Recognition of an acylphosphatase surface by a nanobody

A loop made of glycine, serine and proline gives a binding partner few side chains to grasp. Such a loop runs through this site on a Flavobacteriales acylphosphatase, flanked by helices and strands that carry bulkier groups. The problem is to complement both kinds of surface at once, without crowding either or burying polar atoms unpaired.

The target sequence is: MKSQKIKVRGTVQGVYFRKYTQAKAEELKLKGWVANRLDGSVDILAMGDSDTLEQFKKWLWTGSPGSMVGSVAAEETNPQELEGFSIIDTF

The starting binder, a 122-residue nanobody, is: QVQLAESGGGLVQAGGSLRLSCAASGRTSSLLTMGWFRQAPGKERDFVAGIIGRDGRTYYADSVKGRFTITRDNYKNTLYLQMDSLKPEDTAVYYCKGKLRGSSPYGIYDVWGQGTLVTVSS

Co-folded model of the target and the binder:
Amino acid sequence: MKSQKIKVRGTVQGVYFRKYTQAKAEELKLKGWVANRLDGSVDILAMGDSDTLEQFKKWLWTGSPGSMVGSVAAEETNPQELEGFSIIDTF
Amino acid sequence: QVQLAESGGGLVQAGGSLRLSCAASGRTSSLLTMGWFRQAPGKERDFVAGIIGRDGRTYYADSVKGRFTITRDNYKNTLYLQMDSLKPEDTAVYYCKGKLRGSSPYGIYDVWGQGTLVTVSS
Repeated sequence: MKSQKIKVRGTVQGVYFRKYTQAKAEELKLKGWVANRLDGSVDILAMGDSDTLEQFKKWLWTGSPGSMVGSVAAEETNPQELEGFSIIDTF
Repeated sequence: QVQLAESGGGLVQAGGSLRLSCAASGRTSSLLTMGWFRQAPGKERDFVAGIIGRDGRTYYADSVKGRFTITRDNYKNTLYLQMDSLKPEDTAVYYCKGKLRGSSPYGIYDVWGQGTLVTVSS
């Protein structure tokens, strides 16, 4: 199991991006969370196998219907004990 | 099906201007959002600018802020990129990207134009 912290930038807030991200992560059986940031970006923690995380990051470039993604940056992190994939309040 | 066609590229001297167009044709009712990307020789395709059709919000790569302006004519489904104060590092093939609603209820996918070459000489 791998864990990645992912920052997504673009027109990604106010376009249902977190809802679509949660739906895709659940489809892929990833654990983690997605949150808006005050600087306009979206942060994601995603945990799962390596191939699934690569599929998820590729999907992030598509995103929600109204979004336009300009960058997807990921770094490895330590796994956390989490259940499911949650939408978390802006922080 | 939706097809995207870019135009307006060419050779321009540094400091000059160009305006790119991207015309969408076909079943454009499934076209959701549009943006511009570019690919310089030997480099990966990079984001340039995007616009949300619903509320007109724009987002620009840092390297083009203040010099490039993205606009969209929603009636014509045409995307524009006004490029001012061009620099040699802006030399690239510029691609239009559209997002389409697919045949599945949750399917969203990208469509790309074939690109238009912009060459900025010093």

Residues are numbered sequentially along each chain, without an antibody numbering scheme. All structures and outcomes here are computed, and none has been tested at the bench. Every swap is in the binder, and each mutant is built on and compared with the working design, the best so far.

Mutant 1. Y109L replaces a CDR3 tyrosine that has no stable contact with the target. The variant shows essentially unchanged predicted binding. Leucine finds no lasting partner either, which suggests that this side chain lies outside the interface. The working design keeps its tyrosine.

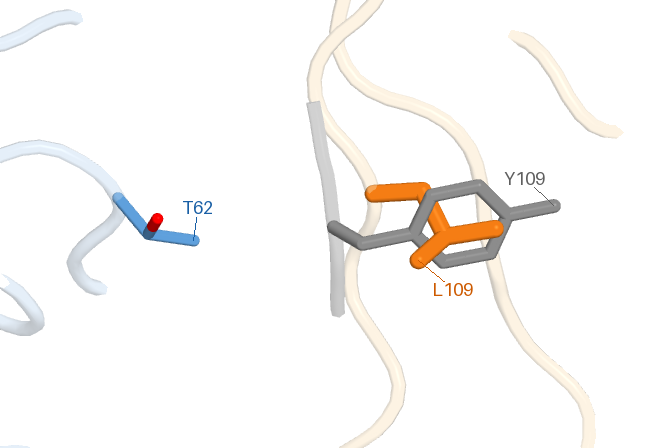
Y109L near target Thr62, with the old side chain gray, the new one orange and target residues blue. The close-ups each come from a single predicted structure, whose polar contacts are dashed; a bond that most other predictions lack is treated as absent in the text.

Mutant 2. K99S shortens a CDR3 lysine that hydrogen-bonds to the backbone of target Thr62, Ser64 and Ser67, also bonds to the Ser67 side chain, and rests against Thr62. What K99S produces is much weaker predicted binding. No reliable complex emerges, and the swap is dropped. A lysine ammonium group can donate to several oxygens at once, whereas serine probably cannot even reach them.

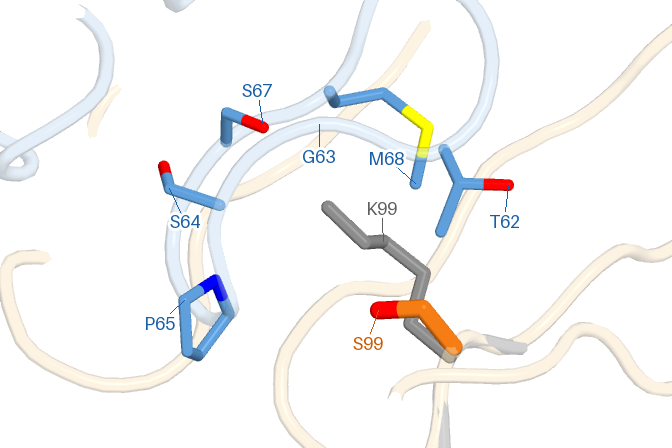
K99S laid onto the earlier design's pose, beside target Thr62, Ser64 and Ser67.

Mutant 3. T33L/R57Y changes two binder loops. Thr33 in CDR1 hydrogen-bonds to the backbone of target Pro65 and lies against Met68, while Arg57 in CDR2 bonds to the backbone of target Gln13. In the calculation, the pair appears to compromise binding severely. The mutant has no dependable placement and is set aside. Either swap could be responsible, since each alters a hydrogen-bonding residue.

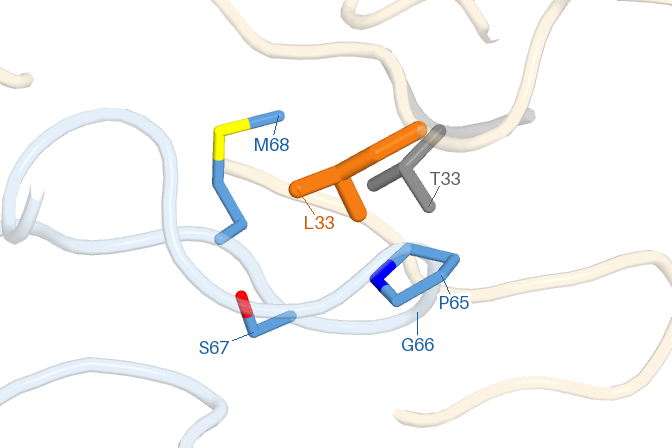
T33L laid onto the earlier design's pose, beside target Pro65, Gly66, Ser67 and Met68.

Mutant 4. Y59W/D110E enlarges two binder residues: Tyr59 in CDR2, which lies against target Arg9 and Gly10, and Asp110 in CDR3, which grazes target Thr62. Afterward, the binder is predicted to hold on about as tightly as the working design does. Tryptophan extends the packing to target Thr11 and glutamate brushes Trp61 and Thr62, but binder Lys97 loses its hydrogen bond to the Trp61 backbone. Gains and losses may cancel, and neither swap is kept.

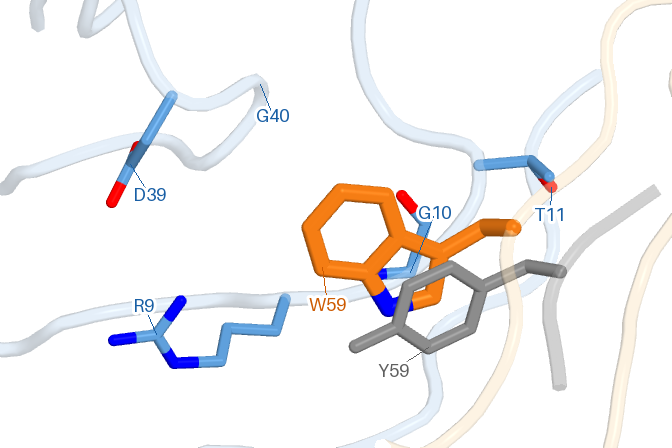
Y59W beside target Arg9, Gly10 and Thr11.

Mutant 5. R57I puts a branched hydrocarbon in place of the arginine that bonds to the backbone of target Gln13. Predicted engagement of the target wanes sharply. The modelling cannot settle on a complex, so arginine stays. With this position changed alone, the inference is that its length, charge or hydrogen bonding matters.

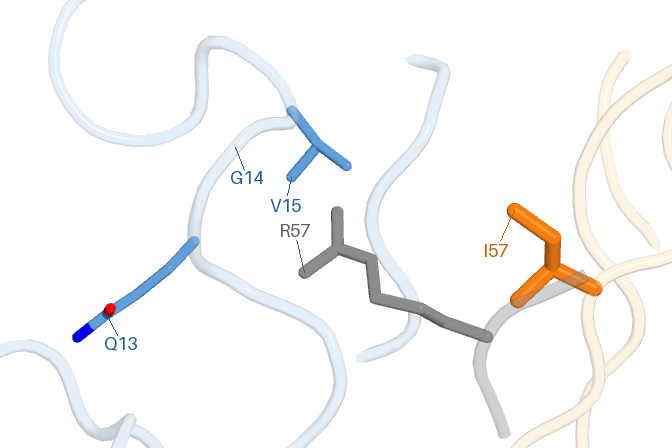
R57I near target Gln13, Gly14 and Val15.

Mutant 6. The binder is altered by R57L, again at the arginine that reaches the target's Gln13 backbone. Its computed grip is thereby greatly loosened. Once more no credible arrangement is found, and arginine is retained. Leucine and isoleucine branch at different carbons yet fare alike, which points to the missing long, polar side chain more than to branching.

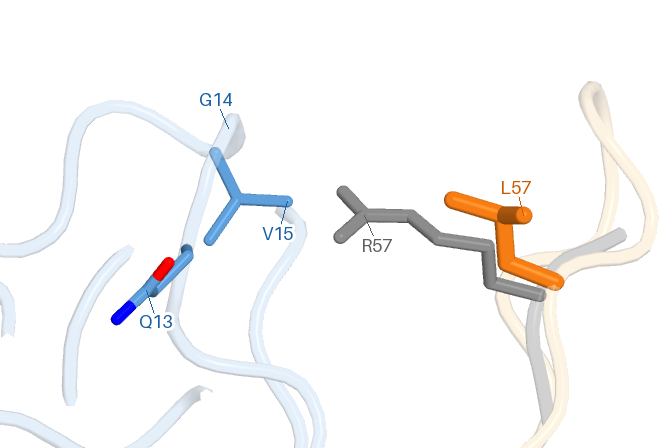
R57L near target Gln13, Gly14 and Val15.

Mutant 7. I108V removes one carbon from a CDR3 residue that sits against target Thr62 and Pro65. The variant shows better predicted binding and becomes the working design. Valine keeps both contacts and adds target Ser64. Elsewhere in CDR3, Arg101 now hydrogen-bonds to target Tyr20, and Tyr106 meets target Lys19 and Ala23. The smaller side chain plausibly lets CDR3 settle closer, bringing the helix that carries these residues within reach.

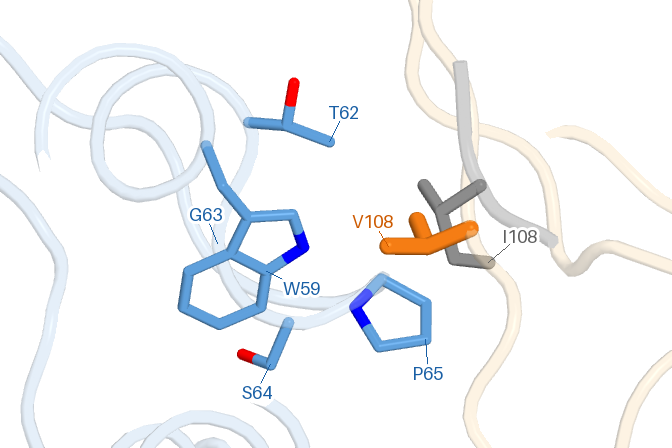
I108V beside target Thr62, Ser64 and Pro65.

Mutant 8. T33N substitutes an amide for the CDR1 threonine, which in the current working design nestles against target Gly66 and Met68. What T33N produces is far weaker modelled binding. The complex is no longer well defined, and the swap is discarded. Asparagine, like the leucine tried here in a pair, is larger than threonine and lacks its β-branch, so the space may demand a compact shape that polarity alone cannot replace.

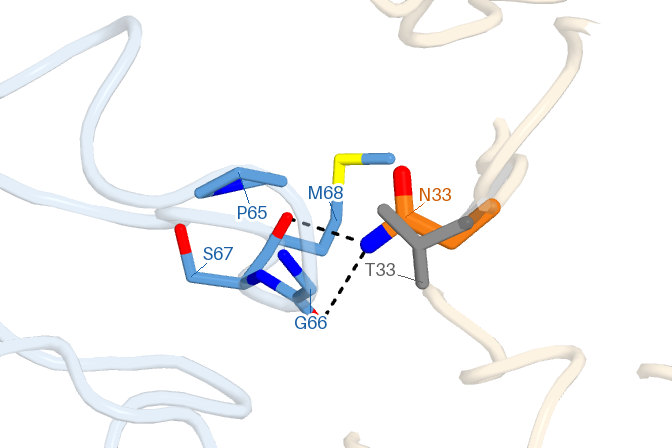
T33N beside target Pro65, Gly66, Ser67 and Met68.

Mutant 9. K99T exchanges the lysine that bonds to target Thr62, Ser64 and Ser67 and now leans on Met68 as well as Thr62. By prediction, the swap appears to compromise binding badly. No trustworthy complex remains, and lysine is kept. Threonine offers a hydroxyl at the same short range as serine, and presumably leaves the same backbone oxygens unpaired.

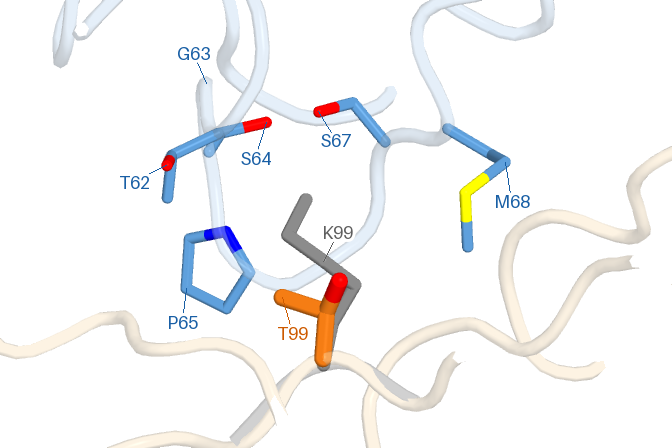
K99T laid onto the earlier design's pose, beside target Thr62, Ser64, Ser67 and Met68.

Mutant 10. R54K trades one cation for another at a CDR2 position that just brushes target Gly14. After R54K, the binder is expected to hold the target about as tightly as the working design does. Lysine makes no persistent contact, so the fleeting touch of arginine seems to be worth little. The swap is not adopted.

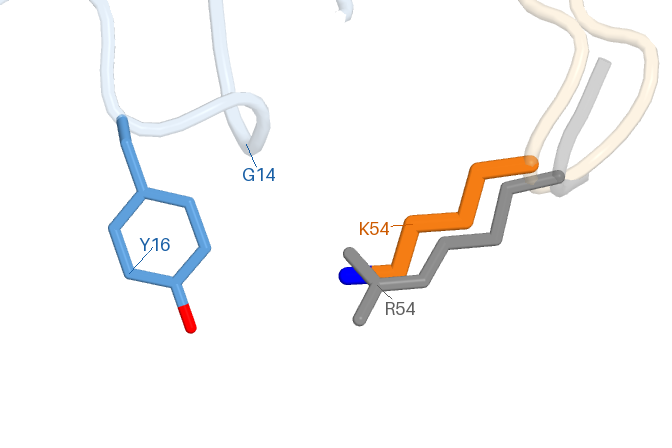
R54K near target Gly14 and Tyr16.

Mutant 11. Y59S removes the CDR2 ring that covers target Arg9 and Gly10. Computed engagement of the target wanes. Serine forms a hydrogen bond to target Thr11 but gives up the packing, and tyrosine stays. Glycine leaves a strand exposed to a flat partner, and the tolerance of tryptophan in an earlier pair also suggests that broad aromatic contact counts for more here than one polar bond.

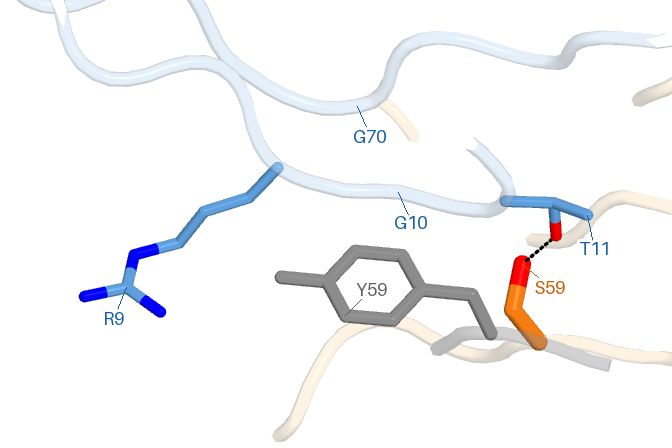
Y59S beside target Arg9, Gly10 and Thr11.

Mutant 12. The binder is altered by R54A, which strips both length and charge from the arginine skimming target Gly14. Its predicted grip stays much as it was. Alanine has no regular contact with the target and is not carried forward. Unlike nearby binder Arg57, this arginine appears dispensable, charge included.

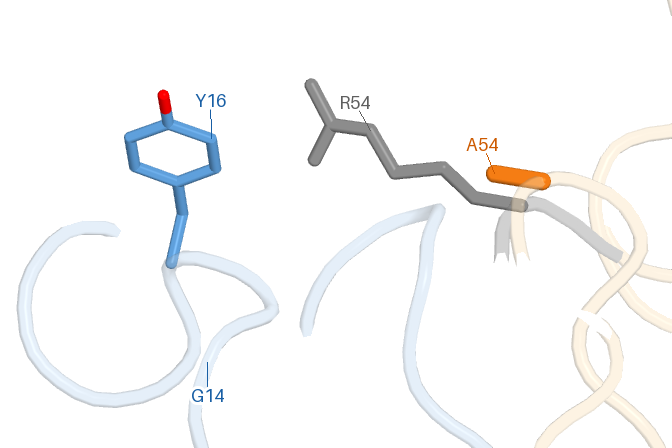
R54A near target Gly14 and Tyr16.

Mutant 13. G35L/G107E adds side chains to two binder glycines. Gly35 in CDR1 only grazes target Met68, and Gly107 in CDR3 has no lasting contact. The variant shows better predicted binding, and both swaps enter the working design. Leu35 lies against Met68, while Glu107 only skims target Tyr20. Binder Ile52 and Tyr59 also gain Met68, and framework Phe37 meets target Trp61. In exchange, Ile52 leaves target Thr11, Tyr59 leaves Arg9, and Arg57 loses its bond to Gln13, so that bond alone is unlikely to explain the arginine's importance. Enclosing the nonpolar methionine is a plausible source of the gain, though neither swap is tested separately.

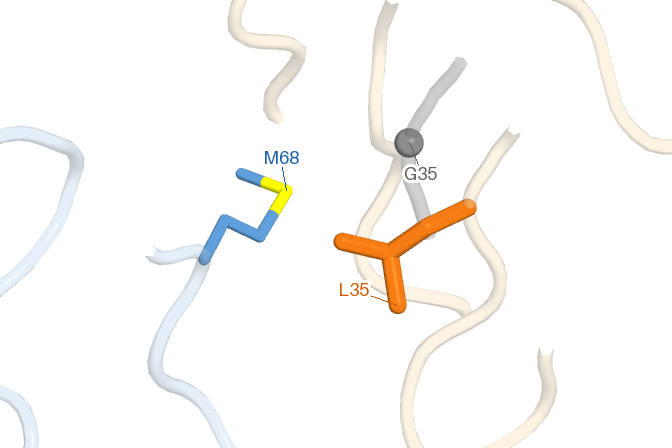
G35L beside target Met68.

Mutant 14. K99Q places a neutral amide where lysine bonds to the backbone of target Thr62, Ser64 and Ser67 and to the Ser67 side chain. What K99Q produces is weaker predicted binding. Glutamine still reaches the Thr62 and Ser64 backbone, but takes Gly66 in place of Ser67 and touches Pro65. Binder Thr33 shifts its backbone bond from target Pro65 to Ser67, while binder Ile52 and Tyr59 pick up target Thr11 and Gly70 respectively. A long neutral donor seems able to preserve the complex without matching the charged amine, so lysine remains.

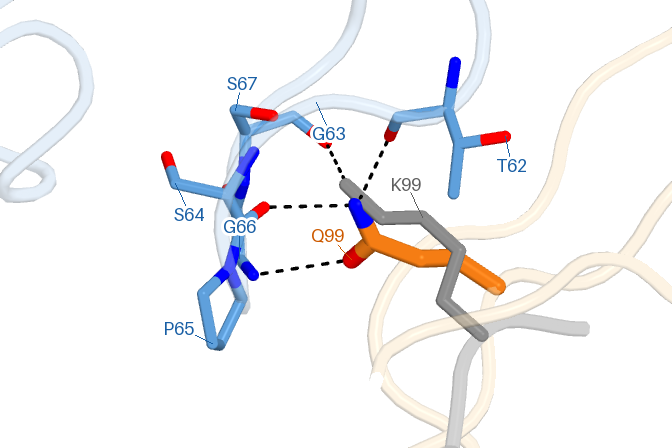
K99Q beside target Thr62, Ser64, Pro65, Gly66 and Ser67.

Mutant 15. K99N puts an amide one carbon shorter than glutamine at the lysine that bonds to target Thr62, Ser64 and Ser67. As modelled, it appears to compromise binding severely. No convincing complex forms, and the swap is dropped. Asparagine thus groups with serine and threonine, implying that reach is the first requirement here and that charge or donor geometry adds to it.

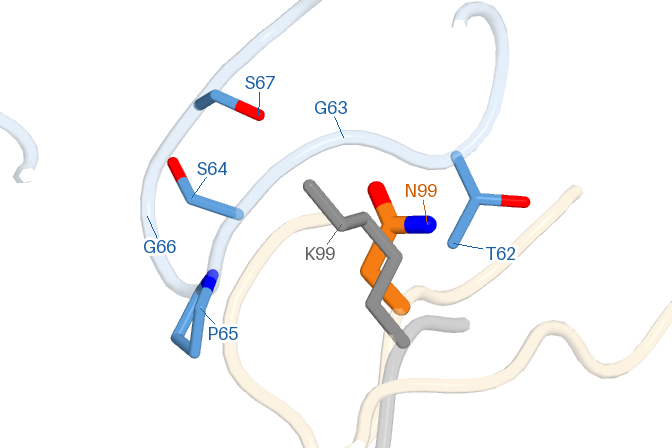
K99N beside target Thr62, Ser64 and Ser67.

Mutant 16. I52N makes a polar residue of the CDR2 isoleucine that rests on target Met68. After I52N, the binder is predicted to hold on far more tightly than the working design does, and the swap is kept. Asparagine gives up the Met68 contact and hydrogen-bonds to the backbone of target Gly66. It probably satisfies a backbone group that isoleucine cannot, at little cost because binder Thr33, Leu35 and Tyr59 still cover the methionine.

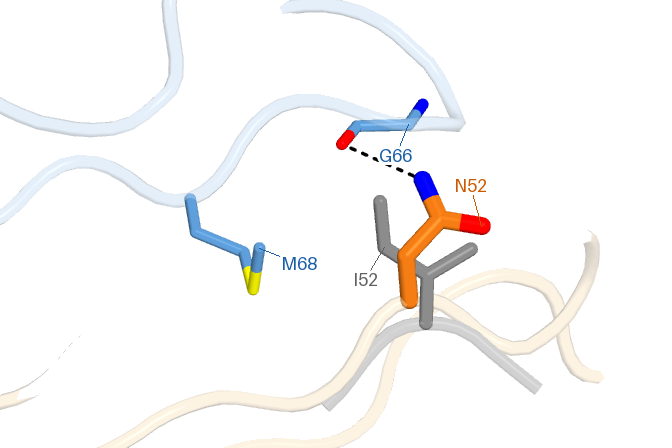
I52N beside target Gly66 and Met68.

The best design overall carries G35L/I52N/G107E/I108V. Its interface is modelled with confidence, and its predicted binding is far better than that of the starting nanobody.

Its sequence is: QVQLAESGGGLVQAGGSLRLSCAASGRTSSLLTMLWFRQAPGKERDFVAGINGRDGRTYYADSVKGRFTITRDNYKNTLYLQMDSLKPEDTAVYYCKGKLRGSSPYEVYDVWGQGTLVTVSS

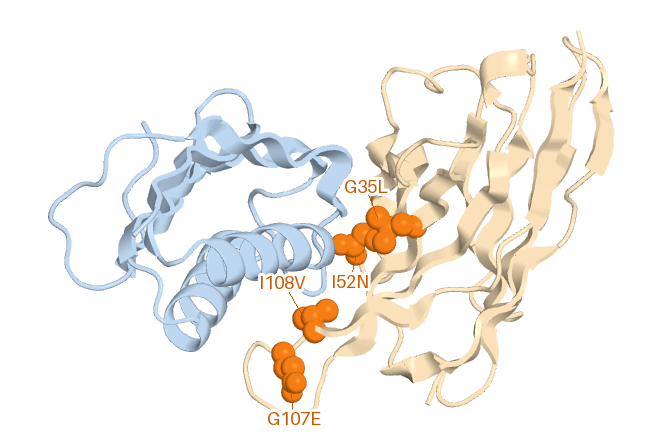
The whole final complex, with the target pale blue, the binder pale orange and the side chains that differ from the start as orange spheres.

The predictions favor, above all, a binder that pairs with the exposed backbone from target Trp61 to Ser67. Binder position 99 needs a long donor, with lysine the best of those tried. Around it, Asn52 bonds to target Gly66, a compact Thr33 to Pro65, Lys97 to Trp61 and Asp110 to Thr62, although Lys97 and Asp110 are never varied alone.

They also favor closely fitted packing around these bonds. Binder Leu35, Thr33 and an aromatic residue at 59 cover target Met68, with the ring also lying over Gly10. Binder Phe37, Phe47 and Leu32 meet target Trp61, Gly70 and Pro65 respectively. A small valine at 108 suits target Thr62 and Pro65, and seems to let binder Arg101 and Tyr106 engage the helix around target Tyr20. Arginine is preferred at binder position 57, where it ends up against target Thr11, though its contacts do not fully explain why.

The calculations argue against short or neutral side chains at binder position 99, aliphatic replacements at 57, asparagine at 33 and loss of the ring at 59. Positions 54 and 109 tolerate the swaps tried but show no predicted gain from them.